# Nanobody substitutions against a Streptomyces acyl carrier protein

Target, a Streptomyces acyl carrier protein: MNTDTTRDKVESELRALLTERFEVPAELITPQAHVFGDLGLDSVDLMSAVAIMEERHQLTVSDKDLENLLVIGGIIDHFTELLERT

Starting nanobody: QWQLVESGGGLVQAGGSLRLSCTASGFTISGLTSAWYRQTAGNEREWVAFIENLGFIYYAKSVKGRFTISRDNAKNTVYLQMNSLKPEDTAVYYCATIERNRPRRTGKSYWGQGTPVTVSS

This is the structural model for those sequences.
Amino acid sequence: MNTDTTRDKVESELRALLTERFEVPAELITPQAHVFGDLGLDSVDLMSAVAIMEERHQLTVSDKDLENLLVIGGIIDHFTELLERT
Amino acid sequence: QWQLVESGGGLVQAGGSLRLSCTASGFTISGLTSAWYRQTAGNEREWVAFIENLGFIYYAKSVKGRFTISRDNAKNTVYLQMNSLKPEDTAVYYCATIERNRPRRTGKSYWGQGTPVTVSS
């Protein structure tokens, strides 16, 4: 089996988190999906998902960047960027 | 039967202000997510502002500092105060109410009919 790209790994991990822990139907999880508007989650759900990803990857997402983490594709891109820097 | 009705749109000069209103009937908006979106011809609808169901407020980068979303639960109404308007703010503005996905919710969104806003230079 080939090695997944960092982005593919982040996407797979986030998708599993949303479906398994947050009970989001998998079909709603698209790159354009808005956490509040399309997935029907709240700010506590968002903060929890981010905190789990931070702990798993030993990263910190700045407060400034959190305001931009409302769309699934953007979340994946941001974590990918952080991981590729370290 | 539920309904969301937007009002307050119209024609305004650049630099001016408008206040949009969205009144819900047939359901209570308290505890739900309230949102404003906008759409220009030929483009996808874009989000503008949210009050998510716990009361935290988020703005799109292009409107932060100029627009203010608020909610009056007693009047079952959400507002969008738009200041320092620019021609690029010209759009049809829609209010939306979103059910929380959890617990056992569908995450459905409910939309008004839209109110057009035109900002002339």

The site had two chemical characters. The target's His34, Phe36, Gly37 and Leu70 formed a largely nonpolar patch, covered by the binder's framework residue Trp47 and the aromatic rings of its CDR2 loop. Beside it, the target's stretch from Gly40 to Asp45 offered backbone groups, a serine hydroxyl and acidic side chains to CDR2 and CDR3. Numbering is sequential along each chain and follows no antibody scheme.

None of these binders was made or assayed; all structures and outcomes were computed.

## 1. Phenylalanine 50 to tyrosine

With the starting design as the baseline, phenylalanine 50 to tyrosine lowered predicted affinity. In CDR2, Phe50 had rested against the target's His34, Phe36 and Gly37. The variant could not be placed reliably, so a poor fit for the added hydroxyl was only an inference.

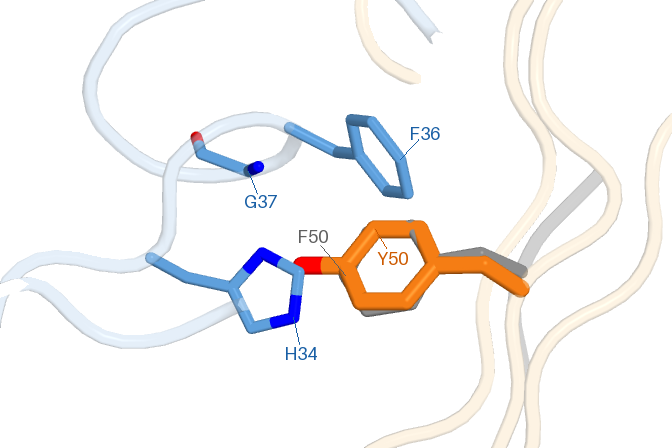
Phenylalanine 50 (gray) to tyrosine (orange), with the target's His34, Phe36 and Gly37 in blue. Only one of the repeated predictions is pictured each time, with dashes for its possible hydrogen bonds; only those that persist from model to model count as bonds in the text.

## 2. Arginine 100 to threonine

Incorporating arginine 100 to threonine boosted predicted affinity, and this design became the incumbent, the basis for further substitutions. The CDR3 residue gave up salt bridges to the target's Asp42 and Asp45 and settled against its Gly40. An uncharged side chain may have suited this spot better, despite the acids nearby.

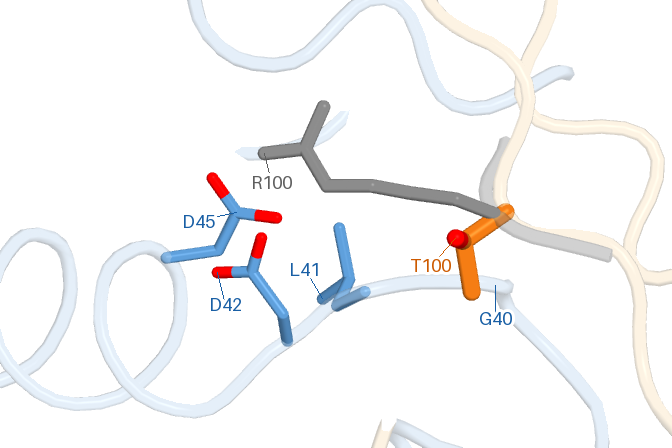
Arginine 100 to threonine, with the target's Gly40, Leu41, Asp42 and Asp45.

## 3. Phenylalanine 50 to leucine

The phenylalanine 50 to leucine variant was predicted to bind far more weakly than the incumbent. No dependable binding geometry emerged, but leucine plausibly could not replace a flat ring against the target's His34, Phe36 and Gly37.

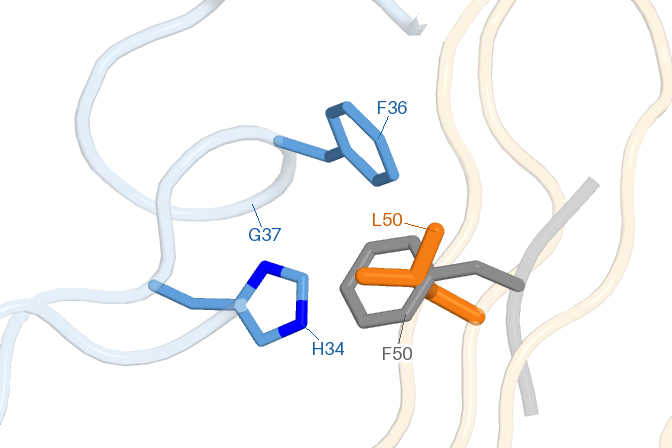
Phenylalanine 50 to leucine, with the target's His34, Phe36 and Gly37.

## 4. Tyrosine 58 to phenylalanine and glycine 107 to valine

In the presence of tyrosine 58 to phenylalanine and glycine 107 to valine, modelled binding appeared enhanced, and both were carried forward. In CDR2, Phe58 kept the ring's contacts with the target's Phe36 and Leu70 but lost the hydrogen bond to its Ser43. In CDR3, Val107 brushed the target's Leu28 and Gly37 through Gly40, where glycine had only grazed Asp38. The binder's Thr100 and Arg105 also gained hydrogen bonds to the target's Gly40 backbone. Neither substitution could be credited alone.

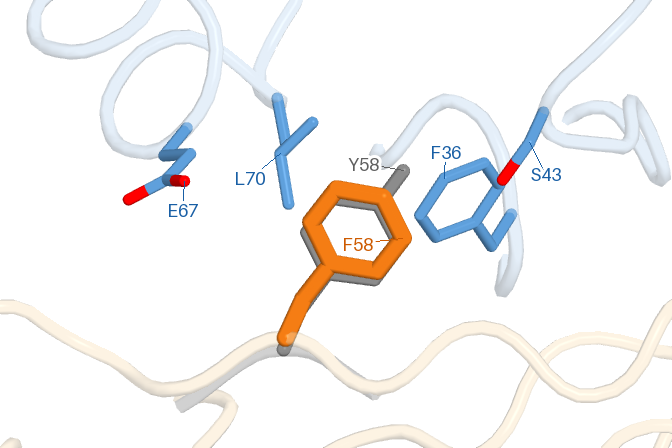
Tyrosine 58 to phenylalanine, with the target's Phe36, Ser43, Glu67 and Leu70.

## 5. Glutamate 52 to aspartate

Relative to the incumbent, glutamate 52 to aspartate lowered predicted affinity. This CDR2 residue still hydrogen-bonded to the side chain and backbone of the target's Ser43, but no longer fitted snugly against Phe36 and Ser43. Being a methylene shorter probably cost more than was gained by escaping the like charge of the target's Asp42.

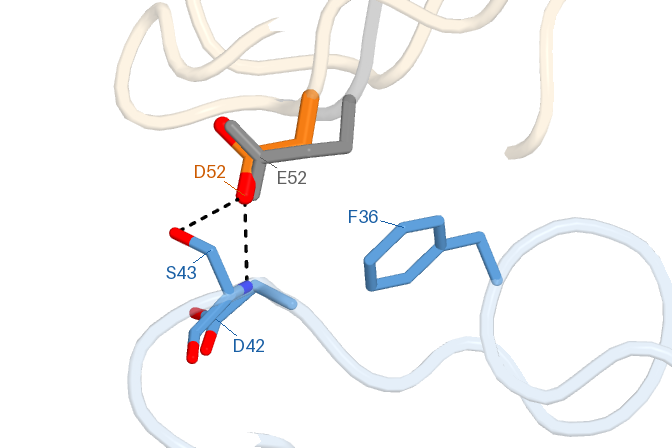
Glutamate 52 to aspartate, with the target's Phe36, Asp42 and Ser43.

## 6. Asparagine 53 to arginine

Incorporating asparagine 53 to arginine boosted computed affinity, giving a new incumbent. In CDR2, Asn53 had hardly reached the target's Asp42, whereas arginine lay against it and formed a salt bridge. The charges were complementary, although the gain could also have come from removing asparagine.

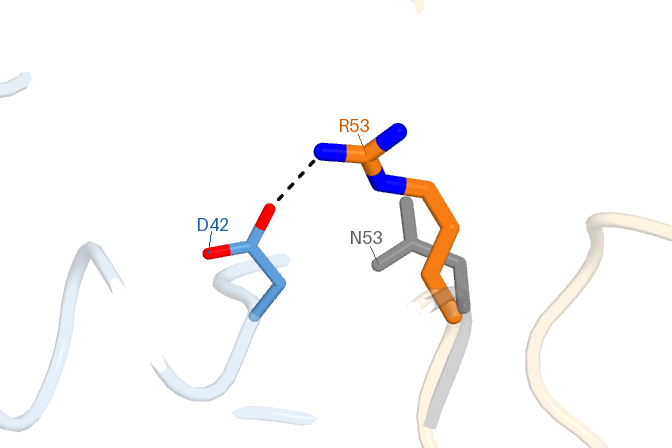
Asparagine 53 to arginine, with the target's Asp42.

## 7. Phenylalanine 58 to leucine

The phenylalanine 58 to leucine variant was expected to bind far more weakly than the incumbent. Both side chains met the target's Phe36 and Leu70, so the contacts did not explain the drop. A broad aromatic face may have covered them better.

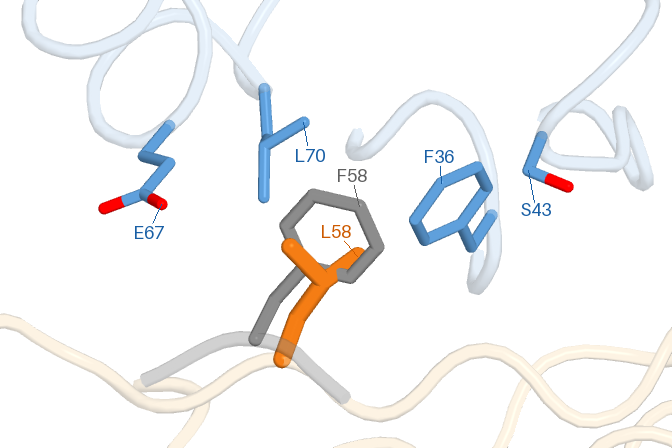
Phenylalanine 58 to leucine, with the target's Phe36, Ser43, Glu67 and Leu70.

## 8. Isoleucine 98 to glutamine

With isoleucine 98 changed to glutamine, modelled binding appeared diminished. This CDR3 position still touched the target's Gly37, but the binder's Thr100 lost its hydrogen bond to the target's Gly40 backbone. A flexible polar side chain perhaps supported the loop less well, despite a new salt bridge from binder Arg102 to target Asp45.

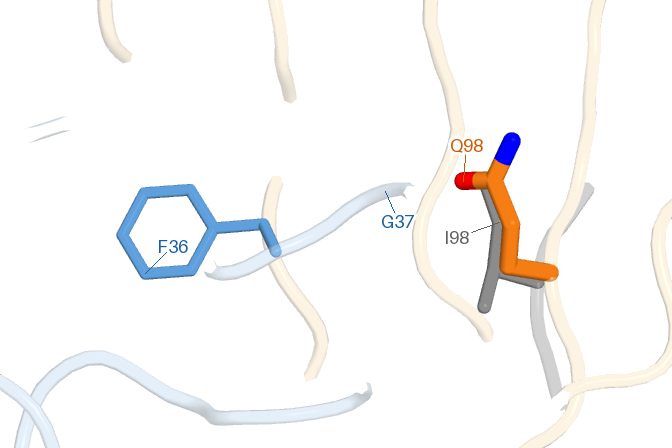
Isoleucine 98 to glutamine, with the target's Phe36 and Gly37.

## 9. Glutamate 52 to valine

With the incumbent as the baseline, glutamate 52 to valine sharply lowered predicted affinity. Valine retained contact with the target's Phe36 but could not hydrogen-bond to its Ser43. Those bonds apparently mattered more than removing a negative charge near the target's Asp42.

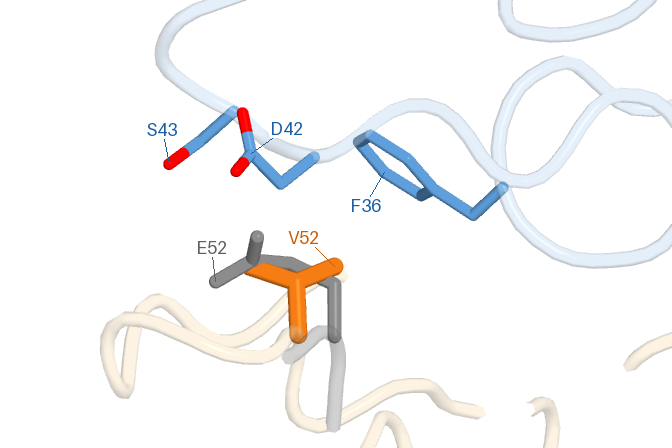
Glutamate 52 to valine, with the target's Phe36, Asp42 and Ser43.

## 10. Glutamate 52 to aspartate, alongside Arg53

Incorporating glutamate 52 to aspartate, now beside the binder's Arg53, greatly reduced predicted affinity. As in design 5, the hydrogen bonds to the target's Ser43 survived while the close fit against its Phe36 and Ser43 was lost. The position seemed to need glutamate's length as well as its carboxylate.

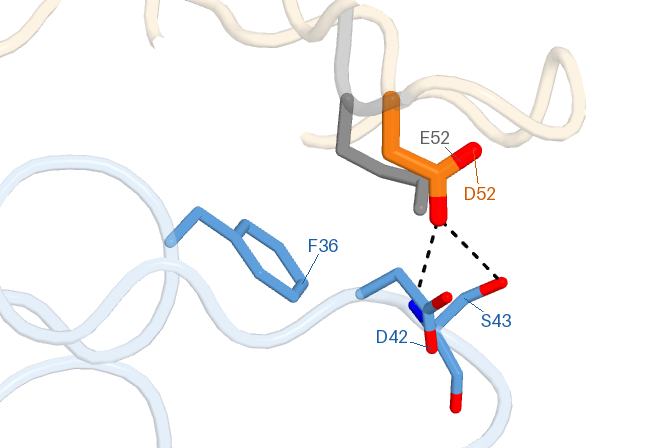
Glutamate 52 to aspartate, with the target's Phe36, Asp42 and Ser43.

## 11. Threonine 100 to phenylalanine

The threonine 100 to phenylalanine variant showed predicted binding on par with the incumbent, which was retained. The ring reached the target's Val24 and Leu41 as well as Gly40, but gave up threonine's hydrogen bond. The binder's Arg105 also lost its hydrogen bonds to the target's backbone at Phe22 and Gly40. Added nonpolar contact may have roughly offset these losses.

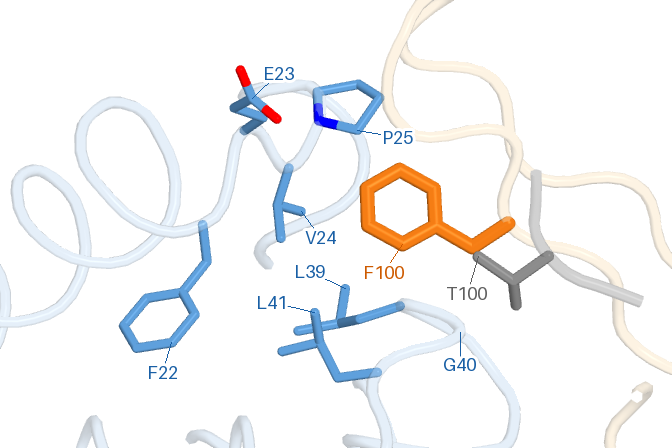
Threonine 100 to phenylalanine, with target residues including Phe22, Val24, Gly40 and Leu41.

## 12. Phenylalanine 50 to isoleucine

In the presence of phenylalanine 50 to isoleucine, computed binding appeared diminished. Isoleucine met the target's His34 and Phe36 but missed Gly37, and the binder's Glu52 sat less closely against the target's Ser43. The smaller side chain probably left the patch underfilled.

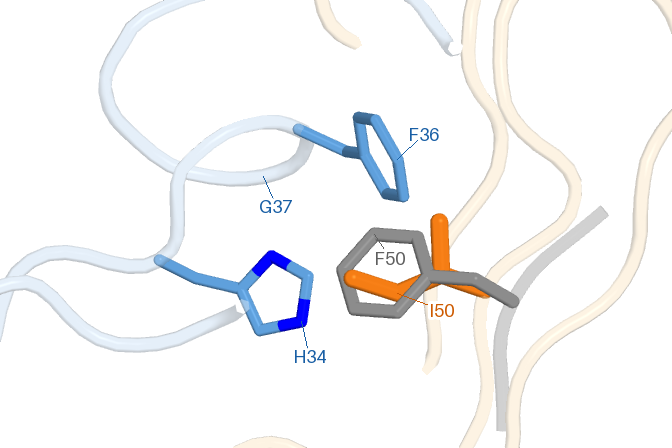
Phenylalanine 50 to isoleucine, with the target's His34, Phe36 and Gly37.

## 13. Phenylalanine 50 to leucine, on design 6

Against the incumbent, phenylalanine 50 to leucine lowered predicted affinity by a wide margin, echoing design 3. This time the model showed leucine keeping the target's His34 and Phe36 while losing Gly37. New contacts elsewhere, including a hydrogen bond from binder Tyr37 to target Asp38, evidently did not compensate. Why leucine fared worse than isoleucine was unclear.

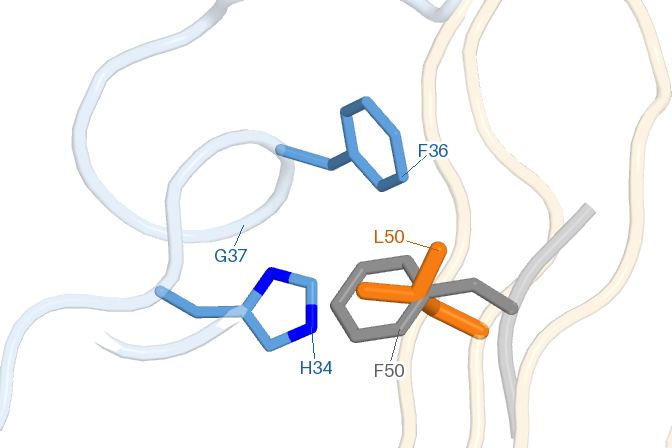
Phenylalanine 50 to leucine, with the target's His34, Phe36 and Gly37.

## 14. Phenylalanine 58 to isoleucine

Incorporating phenylalanine 58 to isoleucine reduced predicted affinity. Isoleucine preserved the contacts with the target's Phe36 and Leu70 and even reached its Glu67. As with leucine here, shape seemed to matter more than which neighbours were touched.

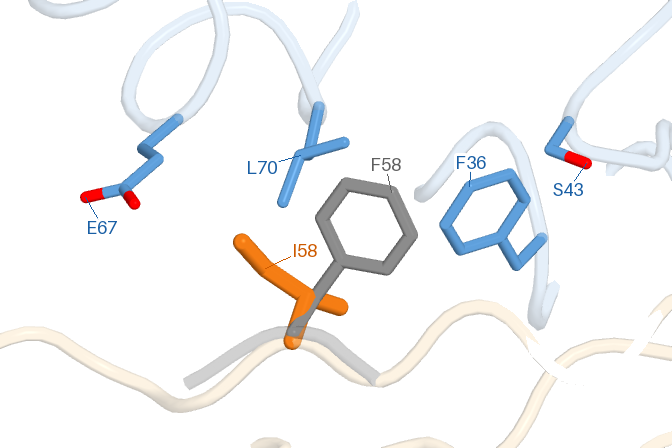
Phenylalanine 58 to isoleucine, with the target's Phe36, Ser43, Glu67 and Leu70.

## 15. Phenylalanine 50 to threonine

The phenylalanine 50 to threonine variant was predicted to bind much more weakly than the incumbent. Its placement was uncertain, but a small polar residue was presumably a poor substitute for the ring spanning the target's His34, Phe36 and Gly37.

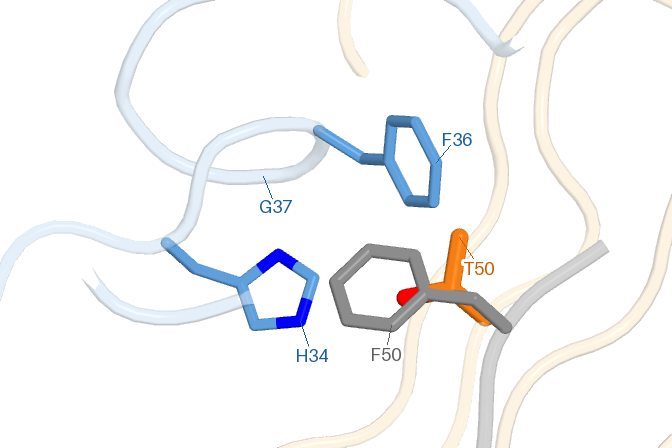
Phenylalanine 50 to threonine, with the target's His34, Phe36 and Gly37.

## 16. Phenylalanine 58 to valine and proline 103 to arginine

With phenylalanine 58 to valine and proline 103 to arginine both present, modelled binding appeared diminished. Val58 still met the target's Phe36 and Leu70. In CDR3, Pro103 had skimmed the target's Glu23, whereas Arg103 found no lasting partner, and nearby Arg105 lost its hold on the target's Phe22, Val24 and Gly40. Losing the ring, losing proline's rigidity, or both could have been responsible.

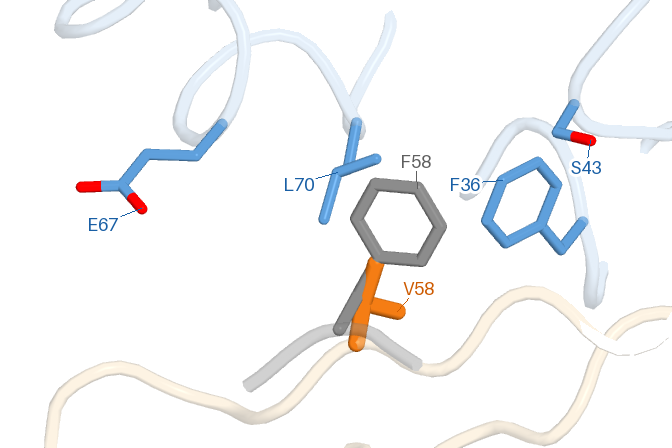
Phenylalanine 58 to valine, with the target's Phe36, Ser43, Glu67 and Leu70.

## 17. Phenylalanine 50 to proline

Compared with the incumbent, phenylalanine 50 to proline steeply lowered predicted affinity. The complex could not be modelled with confidence. Proline removed the ring facing the target's His34, Phe36 and Gly37 and, lacking a backbone amide hydrogen, may also have disturbed the binder's strand.

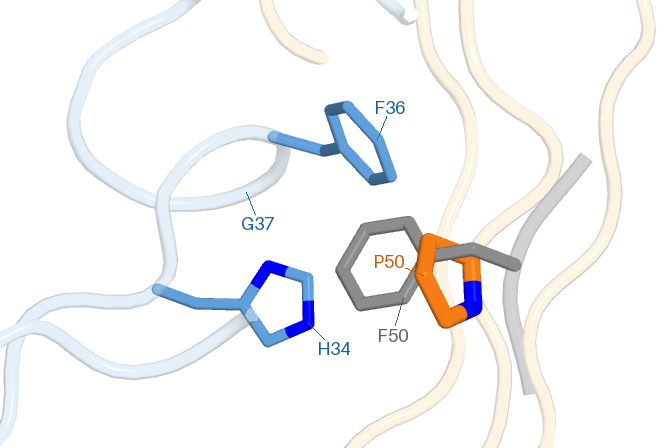
Phenylalanine 50 to proline, with the target's His34, Phe36 and Gly37.

## 18. Arginine 53 to alanine

Incorporating arginine 53 to alanine left predicted affinity about unchanged, and the incumbent kept Arg53. Alanine lost the salt bridge and made only glancing contact with the target's Asp42. This suggested that design 6 owed more to removing asparagine than to pairing charges.

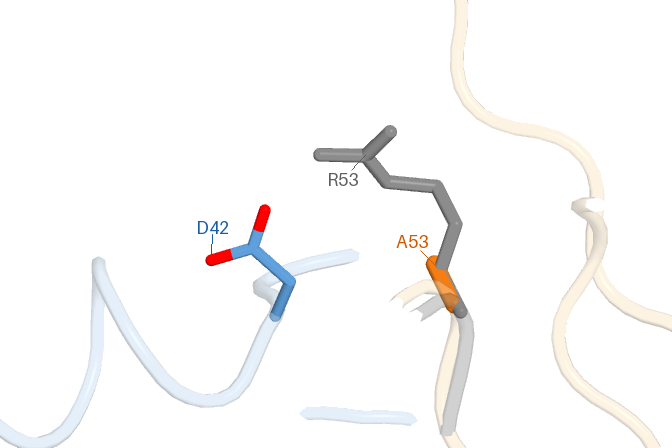
Arginine 53 to alanine, with the target's Asp42.

## 19. Valine 107 to threonine

The valine 107 to threonine variant was expected to bind more weakly than the incumbent. In the incumbent, Val107 sat against the target's Leu28 and Gly40, whereas threonine only brushed Gly37 through Gly40. Because the side chains are similar in size, exchanging a methyl for a hydroxyl probably cost a useful hydrophobic contact.

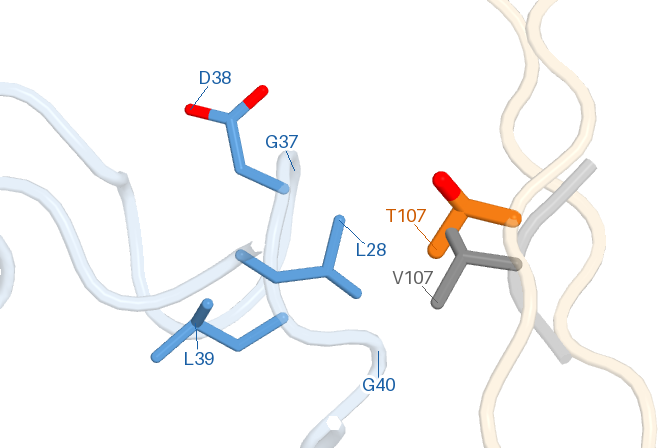
Valine 107 to threonine, with the target's Leu28 and Gly37 through Gly40.

## The resulting nanobody

The best overall was design 6: QWQLVESGGGLVQAGGSLRLSCTASGFTISGLTSAWYRQTAGNEREWVAFIERLGFIFYAKSVKGRFTISRDNAKNTVYLQMNSLKPEDTAVYYCATIETNRPRRTVKSYWGQGTPVTVSS

It carried asparagine 53 to arginine, tyrosine 58 to phenylalanine, arginine 100 to threonine and glycine 107 to valine. Its predicted binding was far better than that of the starting design, with moderate confidence in the modelled interface.

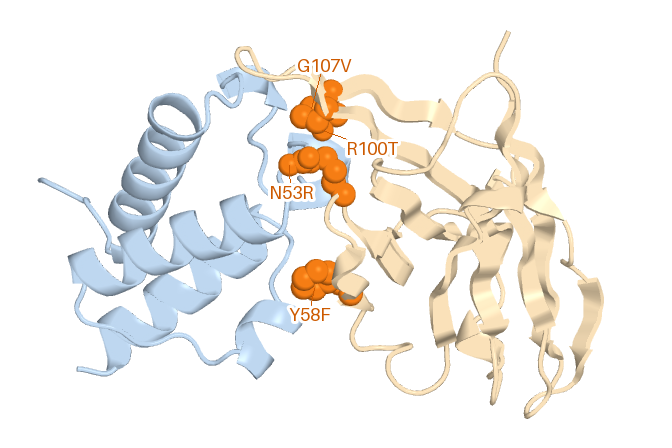
The whole final complex, with the target pale blue, the binder pale orange and the substituted side chains as orange spheres.

## What this target wants from a binder

The predictions favored phenylalanine at binder positions 50 and 58, over the patch around the target's Phe36. They also favored glutamate at 52, long enough to touch that ring while hydrogen-bonding to the target's Ser43. In CDR3, nonpolar Ile98 and Val107 were preferred to the polar alternatives tried. Position 100 accepted threonine or phenylalanine, and position 53 arginine or alanine. The binder's Trp47, Leu54, Phe56, Lys64 and Arg105 also lined the interface but were never varied.

The predictions argued against aliphatic replacements for either ring, tyrosine, threonine or proline at 50, a shorter side chain at 52, and arginine at 100. Although the site was acidic, they favored close nonpolar fit and well-placed hydrogen bonds more consistently than added salt bridges.